Q: The target is a bacterial N-acetylmuramoyl-L-alanine amidase: MKIGIDPGHGMANRKAGVFDPGAVHTPSHPPLFEADVVLEYGLALKERLRSGSFEVFITRQDSQTPTPLSQRAQRVKEAGSDILISLHLNASDNPAAQGVEVIYNRDNSKPLAQLIQDRLVRTTHFRDRGIKNRPELAVLKFTGPAVLIELGFISNEHDRNTLLEAEVREAINDAIVDALDEFIQSRQAIPAHMA

The starting nanobody, numbered sequentially, is: QVQLVESGGGSVQAGGSLRLSCAASGVISSIVLMGWFRQAPGKQREFVAAIVTVDDTTYYADSVKGRFTITRDNAKNTMYLQMDSLKPEDTAVYYCNAYTPGRKGTRDEYWGQGTQVTVSS

Predicted starting complex, target first:
């Protein structure tokens, strides 16, 4: 089983040669970039998955590798990935907006989205924003099971500070791996030719 | 490897306007975020405004919202701060700032020399 990890934003995401920080928290100095936070989560998730017997592809491992939004799903497919996990942070002009949500496109992804959402809510105690269907998102054009995780709001002080703790990052990534294991096991439980 | 030069500071009466400029040179294609900070005598430096270079998304301190406007001229690699309805409490040295992506734990951050803004009552 091969997992494709997609840390959102970064170099050339929207325009060639231009770095896309994603959402930004500027009152702090230095500023906090979504692109940096989700890269750190993605690199840690990659190592956690590899220690668990998964093969892993990751769309970017740094801030310099060009990773156009329009090519992410295709690159994950061309790498031979079975499942796509895209990592993002949410943002709002309302600093009280908070919580975790998991976005999916296809029916094959909805059970995975729900498993991840339930485990992340239990792990973080963040507000449960539920799962959302967003078929227009380019990265979710991947034809296998695919989700985009909004880990929390960079614009919310509690979500932001919690997500920056290394122990929380570890716990979140453990929850994602446990959800993946449960999802994969459930797909293997009923052989189609025996139904 | 980025240099920032502020201009446009000066003295103005309360209610007046000023426009600050920040010209960037050097390896400017790597700039991700540009902004303005200010420091009044005897006070800590504080955030004023910022603009994201990929999409021109803007951020403002509450104290300047509705009065200050940050913009950027991509062709000239210049950022502007339009300051309207100026108040004596806006008196400070204004610093231009730029951030480029670097390795985690390493800062690639650049500052201008500062430009004085004085608002008399």
């Amino acid at each position: 089983m091969k997992i494709g990890i997609d840390p959102g934003h970064g170099m050339a995401n929207r325009k060639a040669g231009v770095f896309d920080p994603g959402a930004v928290h500027t009152p702090s100095h230095p500023p906090l970039f979504e692109a940096d936070v989700v890269l750190e989560y993605g690199l840690a998730l990659k190592e956690r998955l590899r220690s668990g017997s998964f093969e892993v592809f990751i769309t970017r491992q740094d801030s310099q590798t060009p990773t156009p939004l329009s090519q992410r799903a295709q690159r994950v497919k061309e790498a031979g990935s079975d499942i796509l996990i895209s990592l993002h942070l949410n943002a709002s002009d309302n600093p009280a907006a908070q919580g975790v949500e998991v976005i999916y496109n296809r029916d094959n992804s909805k059970p995975l989205a729900q498993l991840i959402q339930d485990r992340l809510v239990r792990t973080t105690h963040f507000r449960d924003r539920g799962i959302k269907n967003r078929p227009e998102l380019a990265v979710l054009k991947f034809t296998g099971p695919a989700v985009l995780i909004e880990l929390g709001f960079i614009s919310n002080e509690h979500d932001r500070n919690t997500l920056l703790e290394a122990e929380v990052r570890e716990a979140i990534n453990d929850a994602i791996v446990d959800a993946l294991d449960e999802f994969i096991q459930s797909r293997q439980a009923i052989p189609a030719h025996m139904a | 490897q980025v240099q920032l030069v502020e201009s446009g500071g000066g003295s103005v009466q309360a209610g007046g306007s000023l426009r600050l400029s920040c010209a960037a040179s050097g390896v400017i294609s790597s700039i991700v975020l540009m902004g303005w900070f200010r420091q009044a005598p005897g006070k800590q430096r504080e955030f004023v405004a910022a603009i994201v270079t990929v999409d021109d998304t803007t951020y403002y301190a509450d104290s300047v919202k509705g009065r200050f406007t940050i913009t950027r001229d991509n062709a000239k690699n210049t950022m502007y701060l339009q300051m309207d309805s100026l108040k004596p409490e806006d008196t400070a040295v204004y610093y231009c700032n730029a951030y480029t992506p670097g390795r985690k734990g390493t800062r690639d951050e650049y500052w201008g020399q500062g430009t004085q803004v004085t608002v008399s009552s």

A: All structures and outcomes here are computed predictions, so experiments could show something different.

Q: What happens with the binder substitutions Leu33 to Phe in CDR1, plus Tyr99 to Phe and Lys104 to Gly in CDR3?

A: The modelled interaction gets weaker. Binder Phe33 keeps leucine's contacts with target Pro31 and Phe33 and adds Val24 and Thr26. Phe99 extends from target Pro31 to Pro30, while position 104 makes no steady contact either way. These contacts don't explain the loss, and the start remains the current lead.

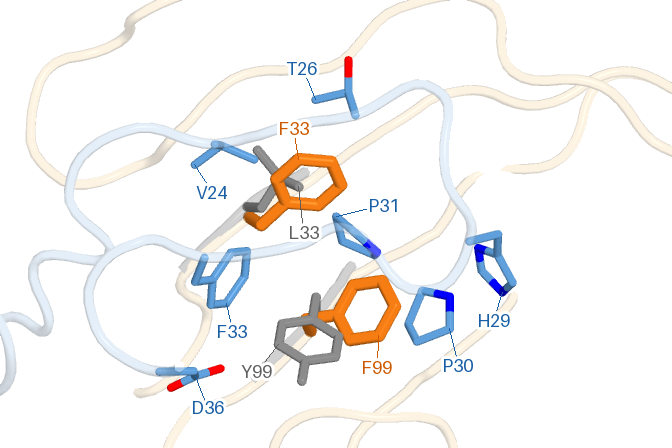
Leu33 to Phe and Tyr99 to Phe near target Pro31 and Phe33, with old side chains gray, new ones orange and target residues blue. The close-ups each come from a single predicted structure, whose polar contacts are dashed; some don't hold up in repeat predictions, and the text doesn't count them.

Q: And Arg107 to Tyr in CDR3?

A: This is predicted to stabilize the complex and becomes the current lead. Arginine only grazes target Pro30, whereas tyrosine lies against target Phe19, Phe33 and Asp36 and hydrogen-bonds to that aspartate. A ring with a hydroxyl plausibly suits this partly aromatic, partly polar patch.

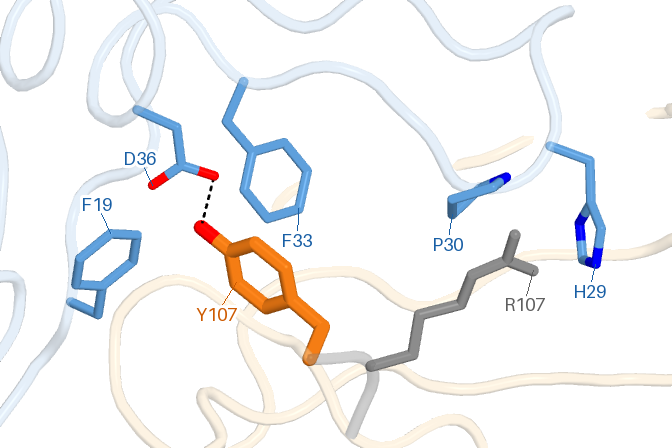
Arg107 to Tyr beside target Phe19, Phe33 and Asp36.

Q: What about Thr57 to Arg in CDR2?

A: The complex is predicted to be destabilized, so the substitution is dropped. Threonine has no steady contact. Arginine hydrogen-bonds to the backbone of target Gly22 but approaches target Arg14, where charge repulsion may outweigh that bond in this setting.

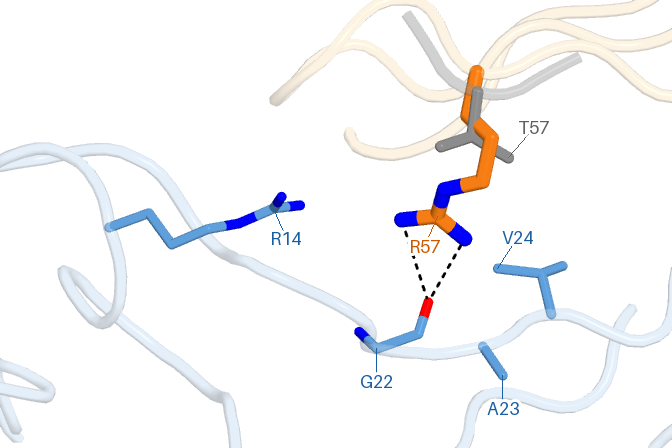
Thr57 to Arg near target Arg14 and Gly22.

Q: Suppose Leu33 to Asn is combined with Tyr59 to Phe in CDR2 and Glu109 to Tyr in CDR3?

A: The modelled interaction gets much weaker, with no reliable binding arrangement. The design gives up leucine's nonpolar contact with target Pro31 and Phe33, the hydroxyl bonding to target Val24's backbone, and the carboxylate bonding to target His29. Any of these could matter.

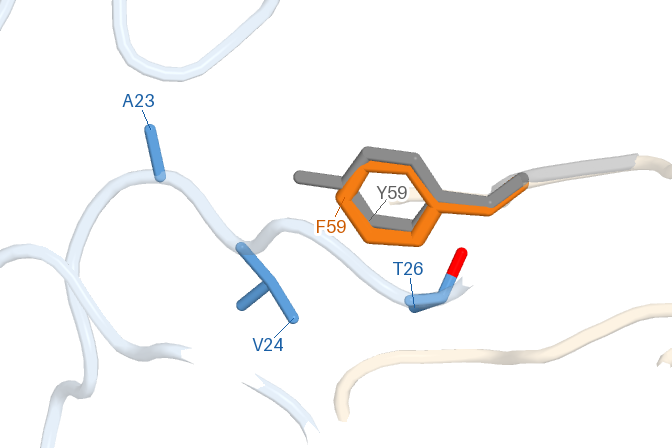
Tyr59 to Phe, overlaid on the earlier pose, near target Val24 and Thr26.

Q: How does Ile28 to Thr in CDR1 fare with Tyr99 to His and Tyr107 to Arg?

A: They are predicted to destabilize the complex. Position 28 stays out of steady contact. His99 keeps target Pro31 but lacks the hydrogen bond Tyr99 makes to target His29 in the current lead. Arg107 forms a salt bridge with target Asp36 but loses Phe19. Reversing the earlier gain at 107 probably contributes.

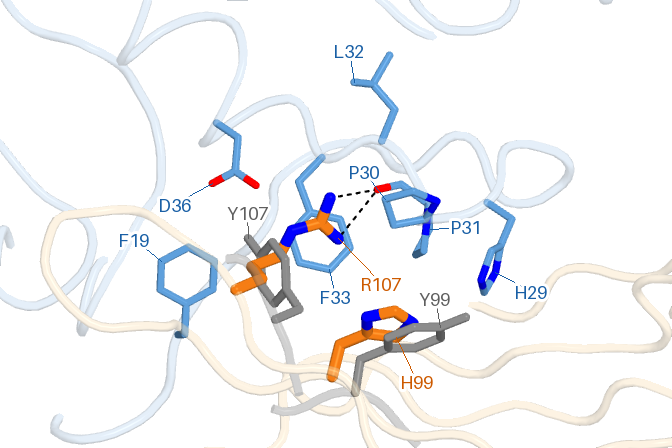
Tyr107 to Arg and Tyr99 to His around target His29, Pro31 and Asp36.

Q: What of Val32 to Ser in CDR1, Leu33 to Glu, and Val54 to Ile in CDR2?

A: A large destabilization is predicted, and the binder's placement becomes uncertain. In the current lead, Val32 and Leu33 together cover target Phe19, Pro21, Pro31 and Phe33, while Val54 meets target Arg14, Val18 and Asp20. Polar groups likely suit that first, hydrophobic patch poorly, though no substitution is isolated.

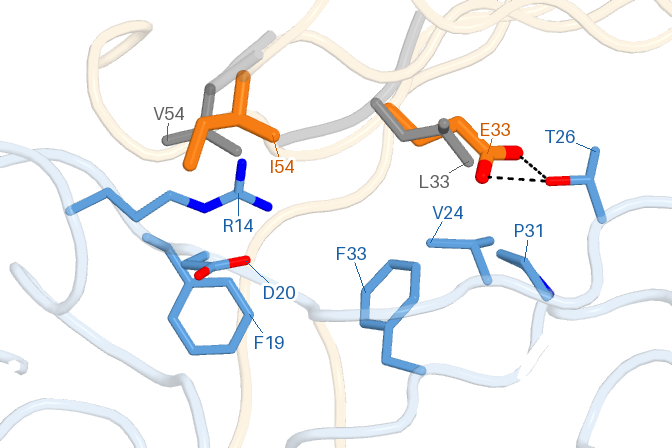
Val54 to Ile and Leu33 to Glu near target Arg14, Asp20, Pro31 and Phe33.

Q: And Val54 to Gly, Thr57 to Arg, and Pro101 to Ile in CDR3?

A: The modelled interaction gets stronger, making this the current lead. Gly54 sheds valine's contacts, only brushing target Val18. Arg57 again bonds to target Gly22's backbone. Ile101 keeps proline's contact with target Phe19 and adds Ser63. Since Arg57 alone was unfavorable, the gain presumably involves the other substitutions, but their shares are unknown.

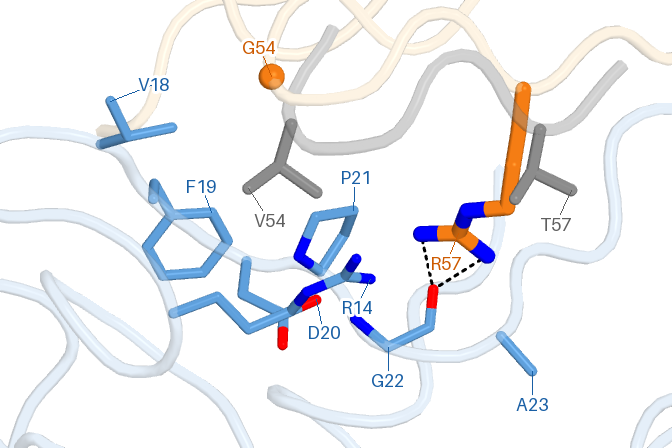
Val54 to Gly and Thr57 to Arg near target Arg14, Val18 and Gly22.

Q: What does Gly54 to His do?

A: It is predicted to destabilize the complex, so glycine stays. Histidine rests against target Arg14 and Asp20 and hydrogen-bonds to the latter. The added contacts don't explain the loss; perhaps this loop benefits from glycine's backbone freedom.

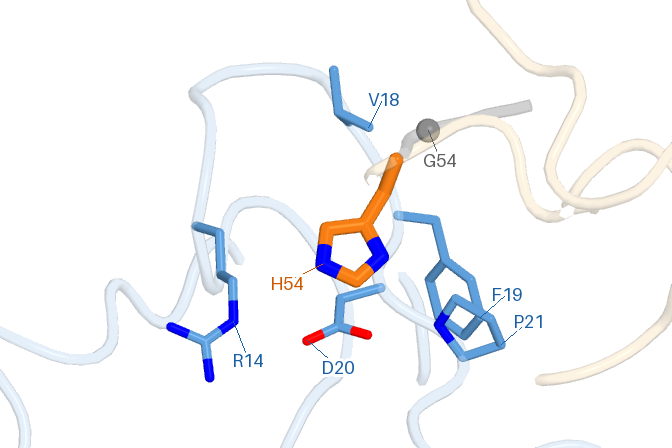
Gly54 to His beside target Arg14 and Asp20.

Q: How about Asp55 to Asn in CDR2, Tyr59 to Trp, and Gly105 to Ala in CDR3?

A: The modelled interaction weakens sharply, leaving no dependable pose. Neutral asparagine cannot keep Asp55's salt bridge to target Arg14, and tryptophan adds bulk where Tyr59 meets target Val24 and Thr26. Gly105 only skims target Asp36 and Ser63. The lost charge is a plausible but unproven cause.

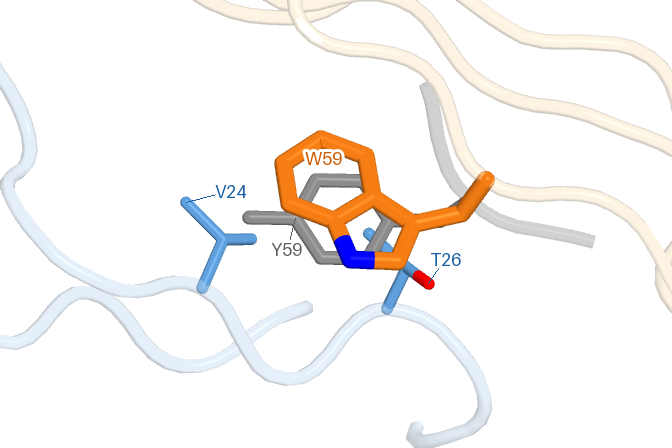
Tyr59 to Trp near target Val24 and Thr26.

Q: And Tyr99 to Glu alone?

A: This is predicted to destabilize the complex greatly. Glutamate still reaches target Pro31 but loses tyrosine's contact with Pro30 and its hydrogen bond to His29. Prolines stack well against aromatic rings and probably offer a carboxylate little in exchange for the water it sheds.

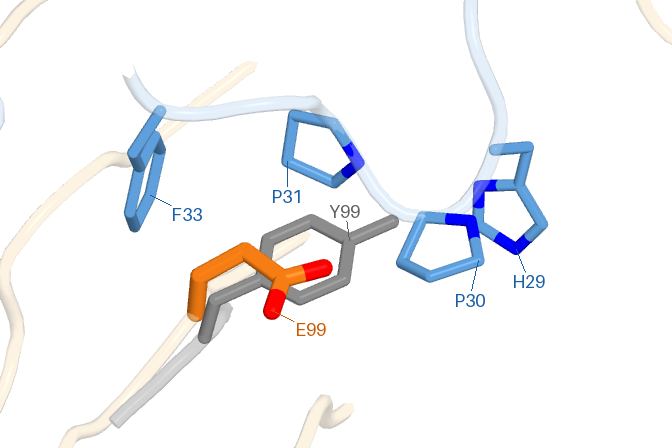
Tyr99 to Glu by target His29, Pro30 and Pro31.

Q: What follows from Gly105 to Thr?

A: The modelled interaction is essentially unchanged, so glycine is retained. Threonine reaches target Leu39, binder Lys104's backbone bonds to target Ser63, and framework Phe37 meets target His29. There is apparently room for a side chain here, though this one brings no clear benefit.

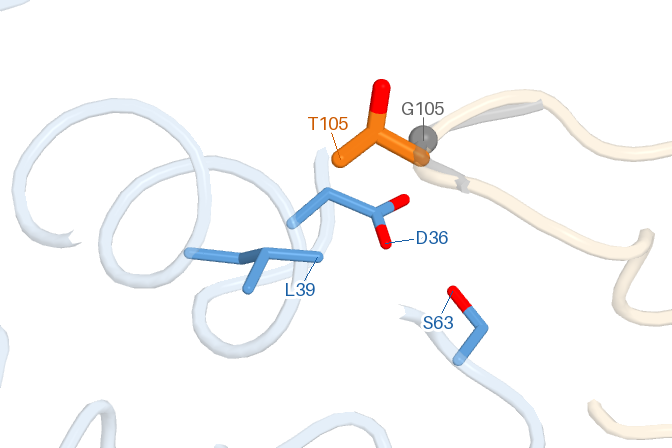
Gly105 to Thr near target Asp36, Leu39 and Ser63.

Q: And Tyr107 to Met?

A: Predicted stability stays about level, and tyrosine is kept. In the current lead, Tyr107 now lies on target Pro30 and Pro31, while methionine covers target Pro31 and Phe33. Either sizeable uncharged side chain seems to serve.

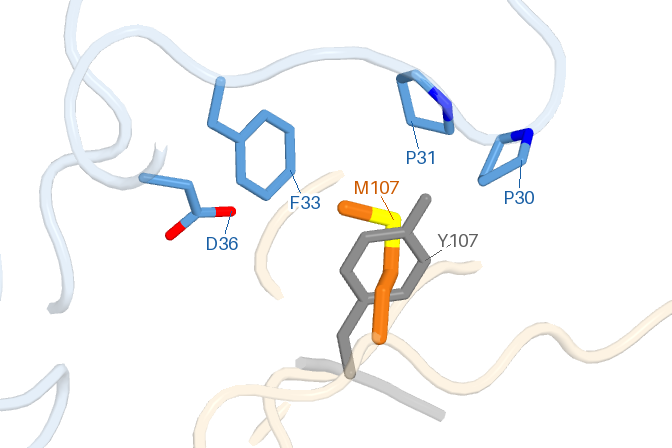
Tyr107 to Met near target Pro30, Pro31 and Phe33.

Q: What about Val32 to Met, with Ile101 to Glu and Gly102 to His in CDR3?

A: Together they are predicted to destabilize the complex severely. Met32 keeps target Phe19 and Phe33 but loses Pro21. Glu101 hydrogen-bonds to target Ser63 and Gln64, yet sets a charge against Phe19. His102 loses glycine's backbone bond to target Gln64. The new polar bonds apparently cannot offset these combined costs.

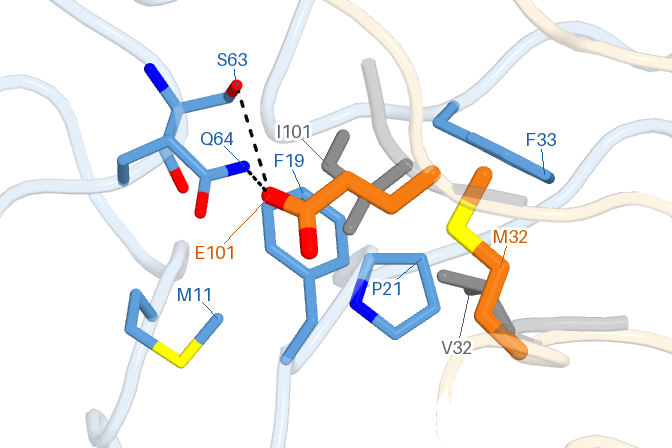
Ile101 to Glu and Val32 to Met around target Phe19, Pro21 and Ser63.

Q: How does Leu33 to Tyr do by itself?

A: The modelled interaction gets far weaker. Tyrosine keeps target Pro31 and Phe33 and adds Thr26, but neighboring binder Val32 loses target Pro21. The larger ring may push the loop out of position, which would also fit the earlier design with phenylalanine here.

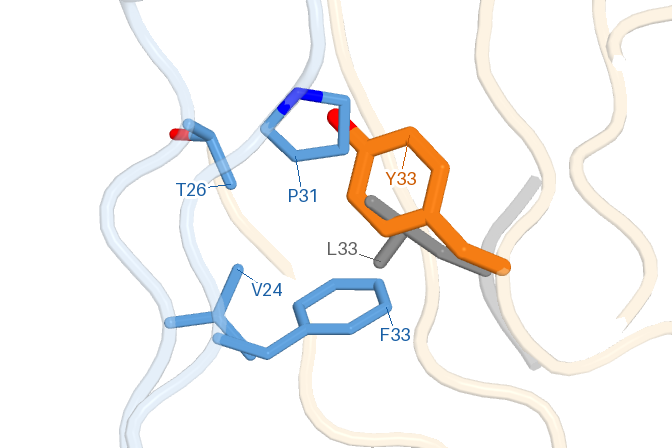
Leu33 to Tyr among target Thr26, Pro31 and Phe33.

Q: And Tyr59 to Ser?

A: No appreciable change in stability is predicted, and tyrosine stays. Serine trades the ring's contacts with target Val24 and Thr26 for a hydrogen bond to Thr26, which binder Ala50 now also touches. These may compensate for the missing ring.

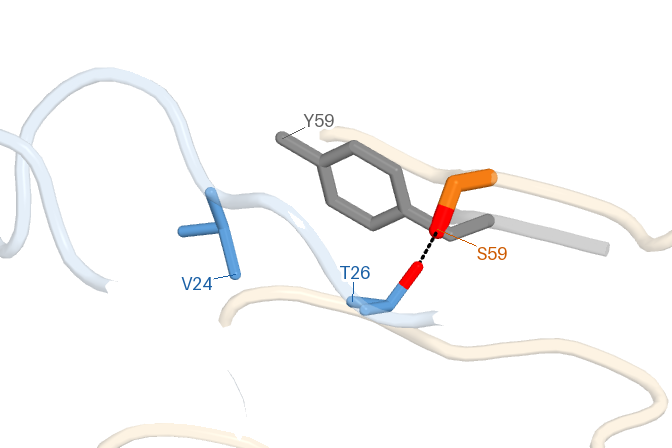
Tyr59 to Ser beside target Val24 and Thr26.

Q: What happens with Gly105 to Tyr?

A: The complex is predicted to be stabilized, and this becomes the current lead. Where glycine hardly reaches the target, tyrosine lies against Asp36 and Leu39 on its helix, and binder Lys104's backbone bonds to target Ser63. Threonine also gained Leu39 and a Ser63 bond, so the ring's broader coverage likely makes the difference.

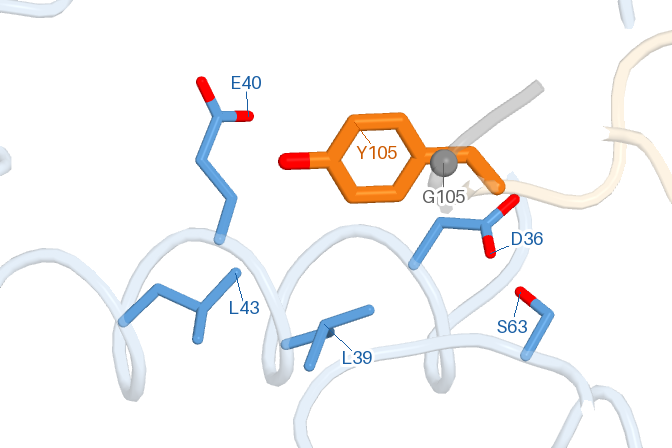
Gly105 to Tyr by target Asp36, Leu39 and Ser63.

Q: What about Leu33 to Ser, Gly54 to Phe and Glu109 to Gln?

A: The modelled interaction gets much weaker, and no trustworthy pose emerges. Serine removes leucine's nonpolar bulk from target Pro31 and Phe33, phenylalanine may crowd the loop near target Val18, and glutamine neutralizes the partner of target His29. Their effects cannot be separated.

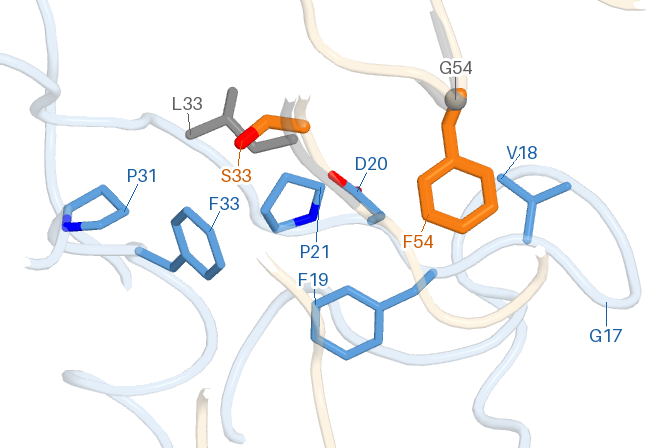
Gly54 to Phe and Leu33 to Ser, overlaid on the earlier pose, near target Val18, Pro31 and Phe33.

Q: And Asp55 to Phe, Tyr99 to Met, and Arg103 to Tyr in CDR3?

A: Strong destabilization is predicted. Phe55 contacts target Arg14, Val18 and Asp20 but forfeits the salt bridge. Met99 keeps target Pro31 while losing His29 and Pro30. Position 103 only grazes target Gln64 either way, and binder Lys104's bonds to target Ser63 disappear. Several losses probably add up.

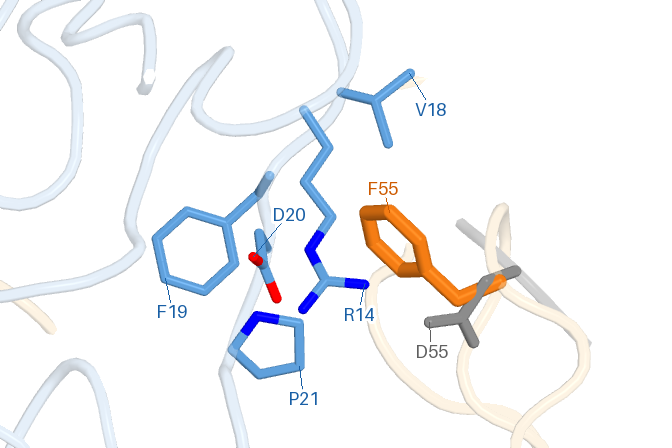
Asp55 to Phe near target Arg14, Val18 and Asp20.

Q: Which design is best overall?

A: The one carrying Val54 to Gly, Thr57 to Arg, Pro101 to Ile, Gly105 to Tyr and Arg107 to Tyr. Its modelled interaction is far stronger than the start's, with a confidently predicted interface.

Its sequence is: QVQLVESGGGSVQAGGSLRLSCAASGVISSIVLMGWFRQAPGKQREFVAAIVTGDDRTYYADSVKGRFTITRDNAKNTMYLQMDSLKPEDTAVYYCNAYTIGRKYTYDEYWGQGTQVTVSS

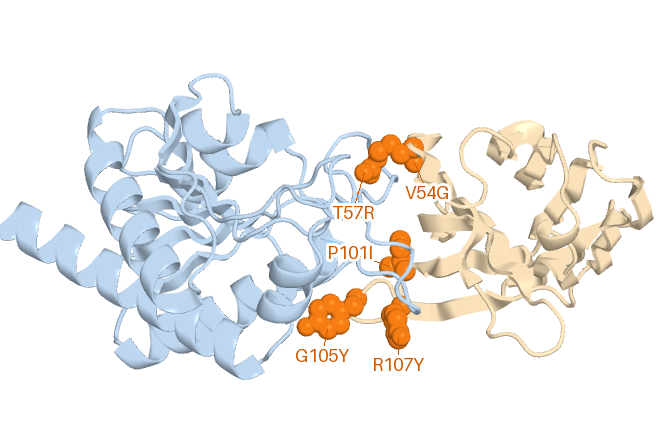
The final complex, with the target pale blue, the binder pale orange and side chains differing from the start as orange spheres.

Q: What does this target want from a binder?

A: The predictions favor compact hydrophobic side chains at binder positions 32 and 33, with Ile101 alongside, covering target Phe19, Pro21, Pro31 and Phe33. They favor Tyr99 against target His29 and the adjacent prolines, tyrosine at 105 on the target helix, and tyrosine or methionine at 107. Glycine does better than histidine at 54, while 59 accepts tyrosine or serine.

Binder Asp55 pairing with target Arg14, and Glu109 with target His29, look worth keeping, though neither is changed alone. The predictions argue against rings at 33 and a negative charge at 99 and, from combined substitutions only, against polar residues at 32, 33 or 101.